Mutating a nanobody against a Paenibacillus putative transcriptional regulator

The target was a putative transcriptional regulator from Paenibacillus.

Target sequence: MELTVRIRLKDILQERNMSQHQLAKLTDLRPSTISDLCKPTISRVYLSTIAVICGALNISVNDLIVMEPPIPS

Starting nanobody: QVQLQESGGGLVQAGGSLRLSCAASRSIDSFNTLNWYRQPPGMQRELVATIIYNGNTAYADSVKGRFTISRDRARNTVYLQMNSLKPEDTGVYYCNAGTLGYGAGEFYDYWGQGTQVTVSS

Predicted complex (target, then binder):
């Protein structure tokens, strides 16, 4: 079984009824940066981008970035 | 421990204005996010406006152009200026403040008690 990492940004935006445009405005990130992070094929992200998104949404890194399958805590 | 106290709600005719205030018991610079939510009668609480640590703002589409969130660091207060009010803006408005916690992945957010806004036609 191979562990993978997924970015939950699309899920979080849906849960909050928040658009990608609203997040881009809050974070000063390019809309294309936000849309790429919502794609299942995303493979790279800057640590600074993670920090800005987590701060703007008031979430932990663990809320944004998850292991698949989930590791029991 | 953080306490948030809203004020400025009331009854207003459609087309009118109100300014809501939310006084915080500690420096508002300690929060990542400052938010206004509202709960219309019989509906779920919904996000209305956000201002984050760097001053950037975002608004629900239904209030964009009519409402403005702001903050006054000297008074530890967050404001919601509501112009061109409509009956559908009626509801209980809540102040919310969030900060990141490091222990056990916990996030801290704090809620006020709410203030009633009623817009009559």
């Amino acid at each position: 079984m191979e562990l993978t990492v997924r970015i939950r940004l699309k899920d979080i935006l849906q849960e909050r009824n928040m658009s990608q445009h609203q997040l881009a405005k809050l974070t000063d990130l390019r809309p294309s940066t936000i849309s790429d992070l919502c794609k299942p094929t995303i493979s790279r992200v800057y640590l600074s981008t993670i920090a800005v998104i987590c701060g703007a949404l008031n979430i932990s890194v663990n809320d944004l970035i998850v292991m698949e399958p989930p590791i029991p805590s | 421990q953080v306490q948030l106290q809203e004020s400025g709600g009331g009854l207003v005719q459609a087309g009118g204005s109100l300014r809501l205030s939310c006084a915080a018991s500690r420096s508002i610079d300690s929060f990542n996010t400052l938010n206004w939510y509202r709960q219309p009668p019989g509906m779920q609480r919904e996000l209305v406006a956000t201002i984050i640590y760097n001053g950037n703002t975002a608004y629900a589409d239904s209030v964009k152009g009519r409402f403005t969130i702001s903050r006054d660091r000297a008074r530890n207060t967050v404001y919601l200026q509501m112009n061109s009010l409509k009956p559908e803006d009626t509801g209980v408005y809540y102040c919310n403040a969030g900060t990141l916690g490091y222990g056990a992945g916990e996030f801290y957010d704090y809620w006020g008690q709410g203030t009633q806004v009623t817009v009559s036609s």

All structures and effects on binding here were predicted by computer rather than measured.

Trial 1 was I52M/T57E, which basically pushed predicted binding nowhere. The nanobody had no reliable placement on the target with or without these CDR2 mutations, and the starting sequence remained the working design.

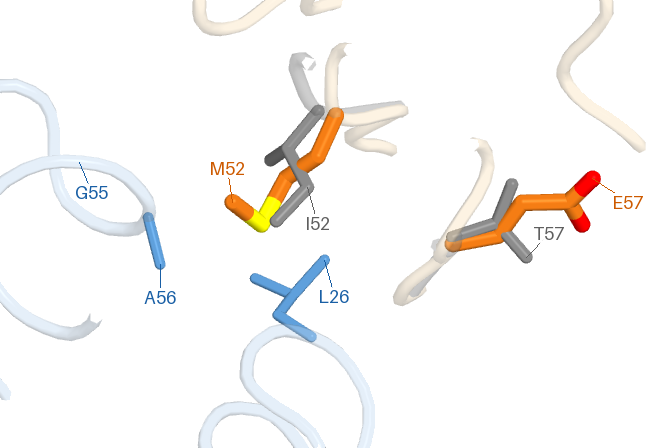
I52M/T57E with target L26, G55 and A56, showing old side chains in gray, new ones in orange and target residues in blue. Throughout, dashed lines are the polar contacts of just the one model drawn; the text counts only contacts that most of the models share.

The thing to know about trial 2, N56P/Y59H/F107Y, is that it weakened the modelled interaction. It altered both CDR2 and CDR3, but yielded no trustworthy contacts to explain the loss.

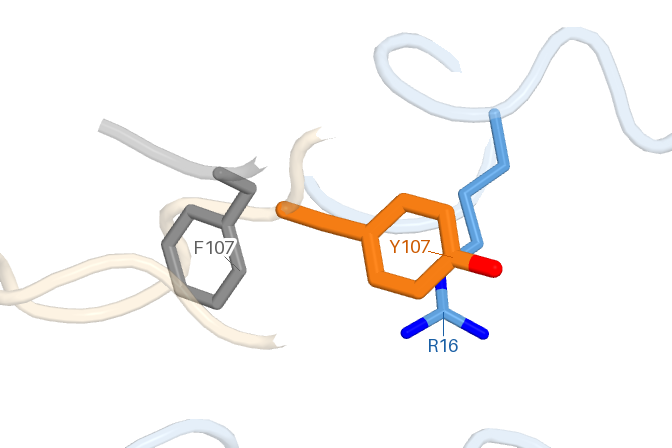
F107Y and target R16, with the old binder laid onto the new pose.

The outcome of trial 3, Y53L/N56R, was a predicted loss of binding. Removing an aromatic ring and adding a positive charge in CDR2 left the binding mode unresolved.

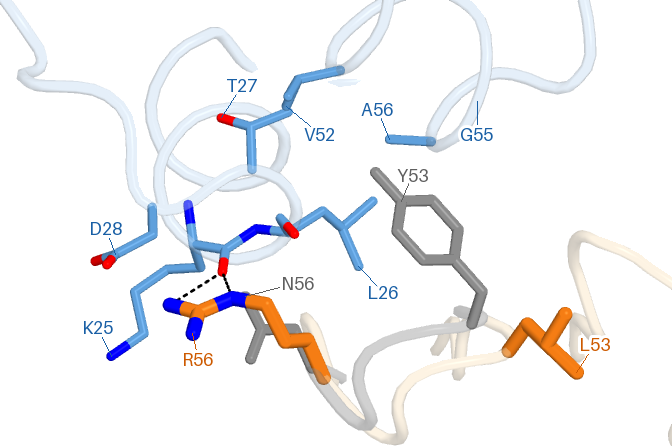
Y53L/N56R with target residues including K25, L26, D28 and G55.

When trial 4 introduced I52M/T57Y/T99Y, computed binding was essentially unchanged. New tyrosines in CDR2 and CDR3 did not settle the nanobody onto a site.

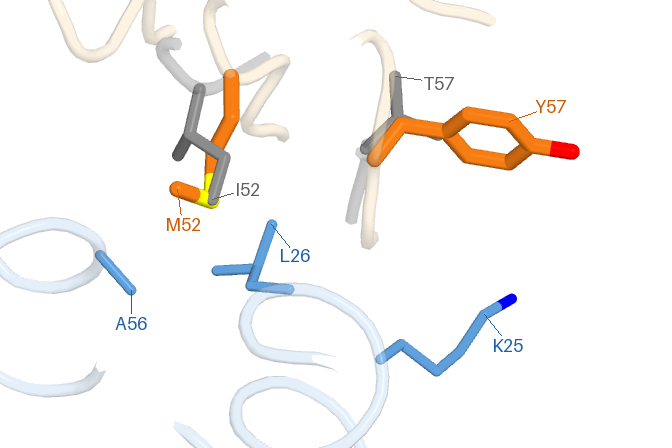
I52M/T57Y with target K25, L26 and A56.

The Y53L/A58G/F107Y variant of trial 5 showed reduced predicted binding. Its placement was also too uncertain to interpret, and the starting sequence stayed.

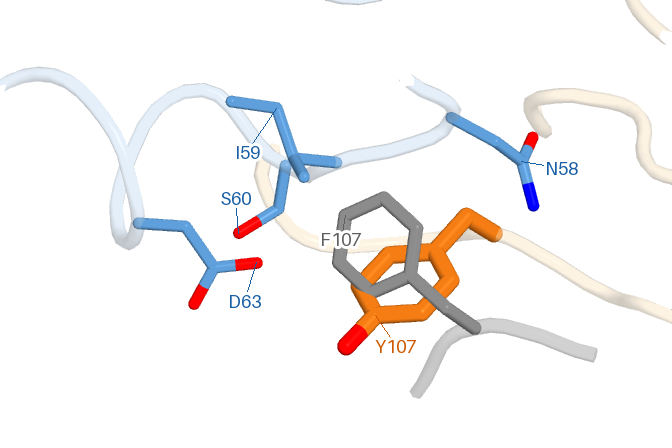
F107Y with target N58, I59, S60 and D63.

Trial 6, T57S/A58V/F107P, pushed predicted binding sharply upward and became the working design. A credible complex appeared, with binder V58 in CDR2 resting against Q22, K25 and L26 on a target helix. Binder S57 only grazed K25 and L26, while P107 in CDR3 made no consistent contact. Valine plausibly offered more nonpolar surface than alanine to the leucine and the lysine's hydrocarbon stem, and proline may have stiffened its loop, but their contributions were not separated.

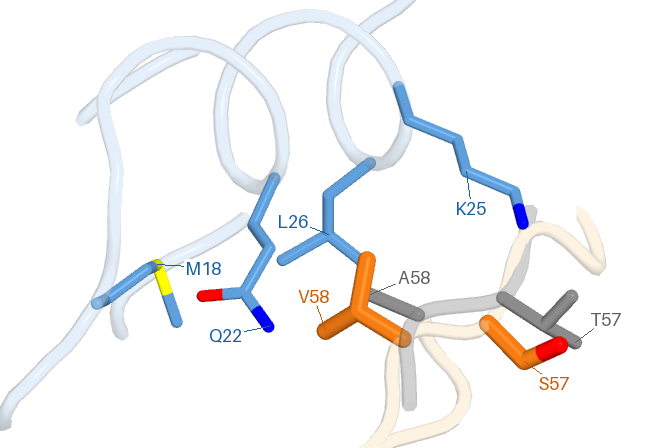
T57S/A58V with target M18, Q22, K25 and L26.

The thing to know about trial 7, T50I/N54Q/G98N, is that it greatly weakened the predicted interaction. Binder T50 had sat against target L26, with binder N54 brushing target L26 and D28, and binder G98 brushing target N58. Afterward there was no dependable pose. Every replacement was larger, so crowding is one possible cause.

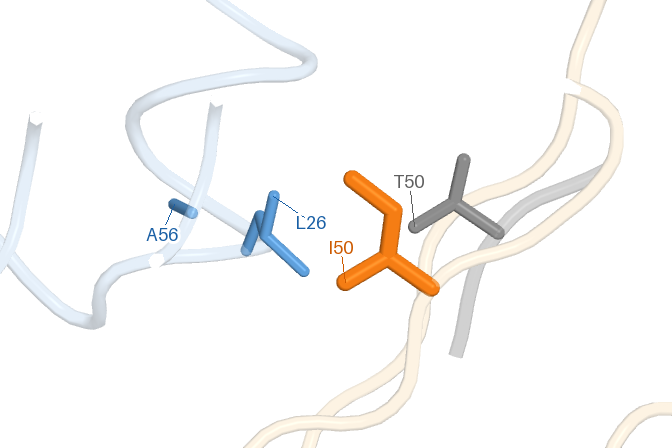
T50I with target L26 and A56.

The outcome of trial 8, N54Y/Y108L, was a loss of computed binding. In CDR3, L108 kept the backbone hydrogen bond to target N58 but lost the tyrosine's packing against target I59 and S60, perhaps through shorter reach. In CDR2, Y54 made no lasting contact and Y53 came off target G55. A new hydrogen bond from binder N32 to target N58 apparently did not compensate.

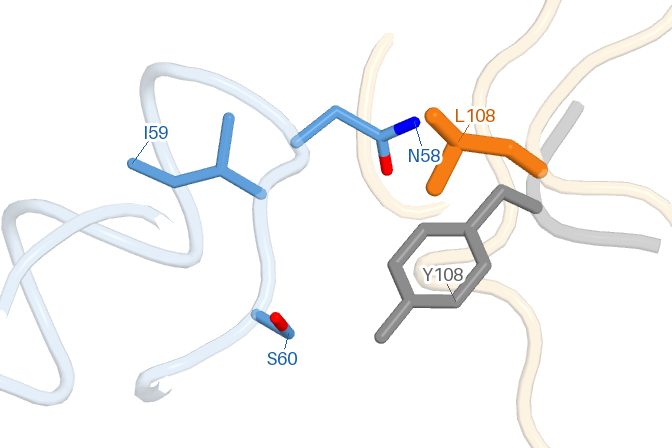
Y108L with target N58, I59 and S60.

When trial 9 put N54D/N56V/G98R into the working design, predicted binding was severely weakened and the pose became uncertain. Binder N56 had lain against target L26 and hydrogen bonded to target D28 and the backbone of K25 and L26. Valine's side chain cannot make such bonds. An aspartate near target D28, or arginine replacing a glycine, could also have hurt.

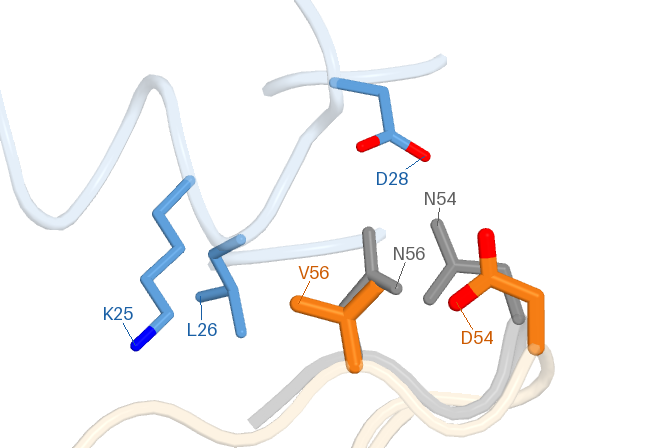
N54D/N56V laid onto the earlier design's pose, with target K25, L26 and D28.

The N32Q/V58Y/L100P variant of trial 10 showed much reduced binding in the model. Binder N32 in CDR1 had hydrogen bonded to the target G55 backbone, and binder L100 had leaned on target N58 and I59. No clear placement survived. Tyrosine may have been too bulky for valine's spot on the target helix, though it was not tested alone.

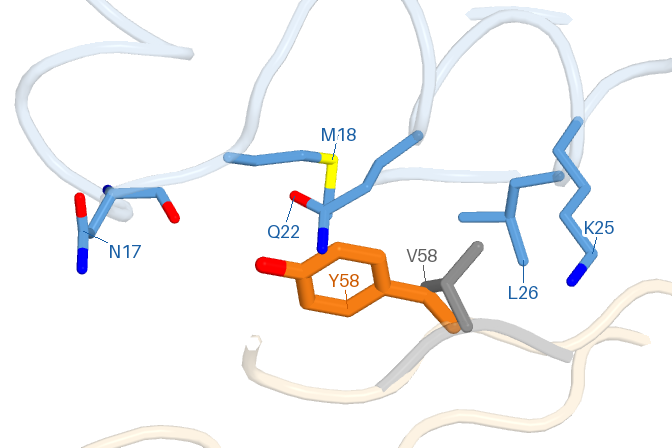
V58Y laid onto the earlier design's pose, with target M18, Q22, K25 and L26.

Trial 11, N32I/V58A/Y108E, basically pushed predicted binding downward, again without a reliable pose. The binder gave up an amide beside target G55, some bulk against the Q22 helix, and a ring against target I59 and S60. Any of these could have mattered.

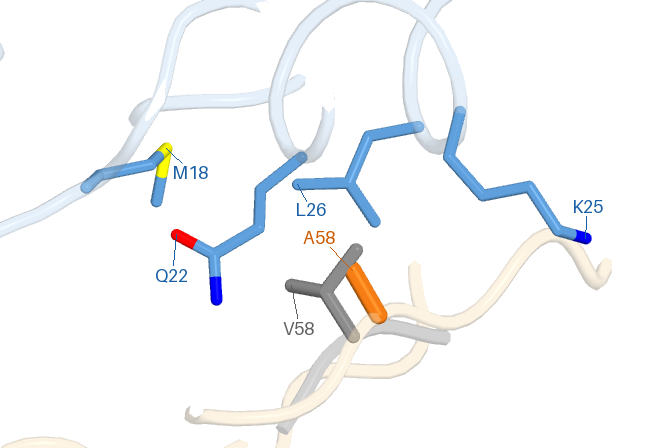
V58A with target M18, Q22, K25 and L26.

The thing to know about trial 12, N54D/G98K/L100I, is that it greatly weakened the computed interaction. These binder positions had bordered target D28, N58 and I59, and the variant could not be placed with confidence. As in trials 7 and 9, N54 and G98 changed together, so repulsion from target D28 could not be distinguished from a need for glycine's small size or flexibility.

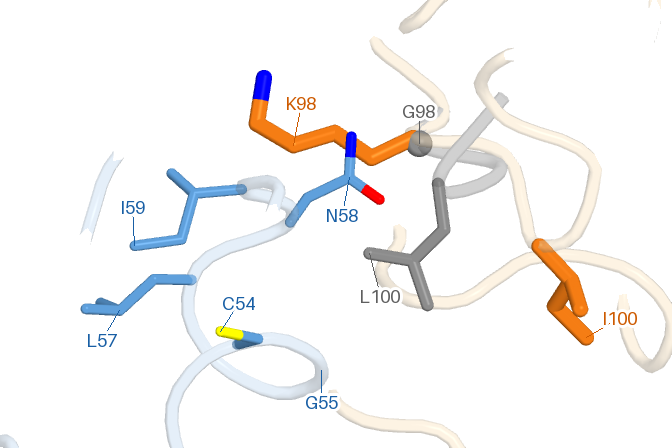
G98K/L100I laid onto the earlier design's pose, with target G55, L57, N58 and I59.

The outcome of trial 13, T99V/D109N, was a predicted gain in binding, and both CDR3 mutations were kept. Their own contacts did not explain it: V99 retained a backbone hydrogen bond to target N58, and N109 still only skimmed that residue. Elsewhere, binder N32 gained a hydrogen bond to target N58, and binder N54 gained one to the target L26 backbone. Binder L100 lost its backbone bond to target N58, and Y108 its packing against target I59. The benefit may have come from the loops resettling.

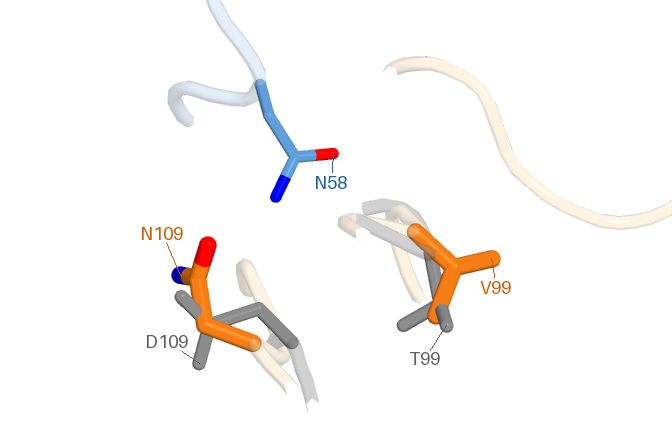
T99V/D109N with target N58.

When trial 14 introduced T33N/Y59P/L100P, predicted binding improved, and this became the working design. Binder T33 had made only glancing contacts, whereas N33 hydrogen bonded to the target A56 backbone, plausibly thanks to the amide's longer reach. Binder P59 preserved a backbone bond to target Q22. P100 largely withdrew from target N58 and I59, but binder P107 now covered I59, and binder N32 settled against target G55 and N58. No single mutation can take the credit, although L100P, also present in trial 10, was evidently tolerable in this company.

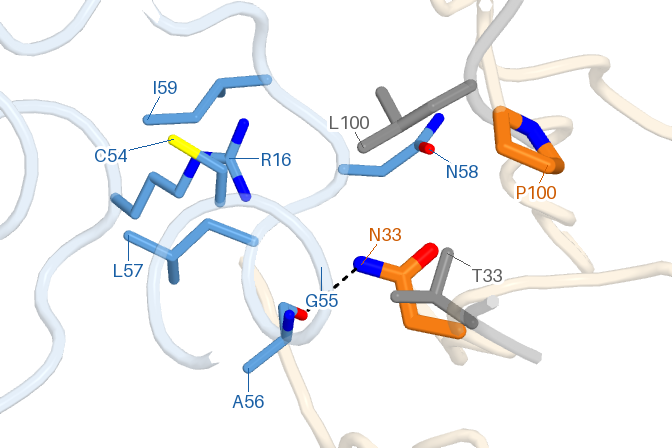
T33N/L100P with target residues including G55, A56, N58 and I59.

The N32Y/S57F/P107V variant of trial 15 showed far lower predicted binding and no dependable pose. Binder N32 had bonded to target N58, S57 had just reached target L26, and P107 had lain across target N58, I59 and S60. Two large rings may have crowded the interface, or losing proline may have loosened CDR3.

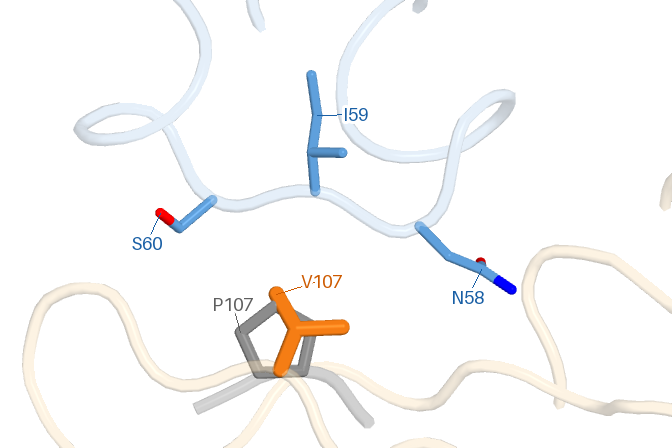
P107V with target N58, I59 and S60.

Trial 16, I52P/V99A, pushed computed binding steeply downward and left the placement uncertain. Binder I52 had nestled against target L26 and A56, and proline could both shrink that hydrophobic contact and distort CDR2. Alanine could in principle keep V99's backbone bond to target N58, but might support the loop less well.

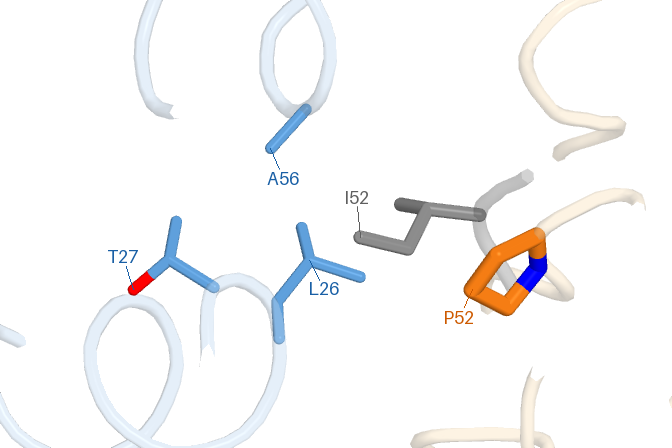
I52P with target L26, T27 and A56.

The best design overall came from trial 14. It carried T33N/T57S/A58V/Y59P/T99V/L100P/F107P/D109N and was predicted to bind far better than the start.

Final sequence: QVQLQESGGGLVQAGGSLRLSCAASRSIDSFNNLNWYRQPPGMQRELVATIIYNGNSVPADSVKGRFTISRDRARNTVYLQMNSLKPEDTGVYYCNAGVPGYGAGEPYNYWGQGTQVTVSS

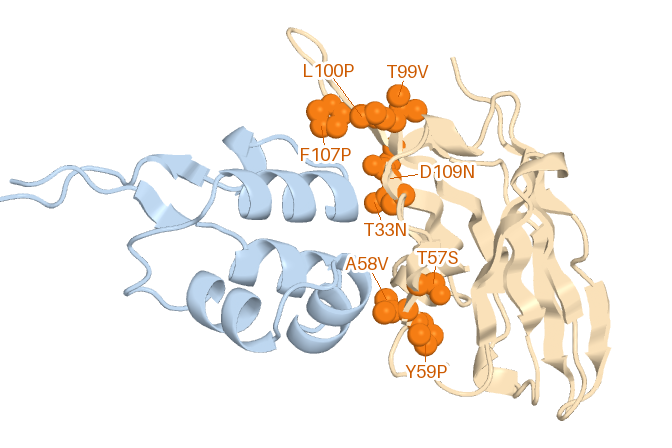
The final complex, with the target pale blue, the binder pale orange and side chains that differ from the start as orange spheres.

The predictions favored a binder that covers two target patches. Around target L26, they favored modest side chains for packing at binder T50, I52 and V58, alongside asparagines at 54 and 56 that hydrogen bond to the target backbone and, for N56, to target D28. Along target G55 to S60, they favored small amides at binder 32, 33 and 109, Y53 against G55, and P107 across the loop. Target N58 was the hub, bonding with binder N32 and N109 and the backbones of V99 and Y108.

The predictions disfavored combinations that put large rings at binder 32 or 58, replaced N54 and G98, removed the N56 amide or the Y108 ring, or swapped out I52 or P107. Since every trial changed several residues, these preferences are firmer for the combinations than for any one position.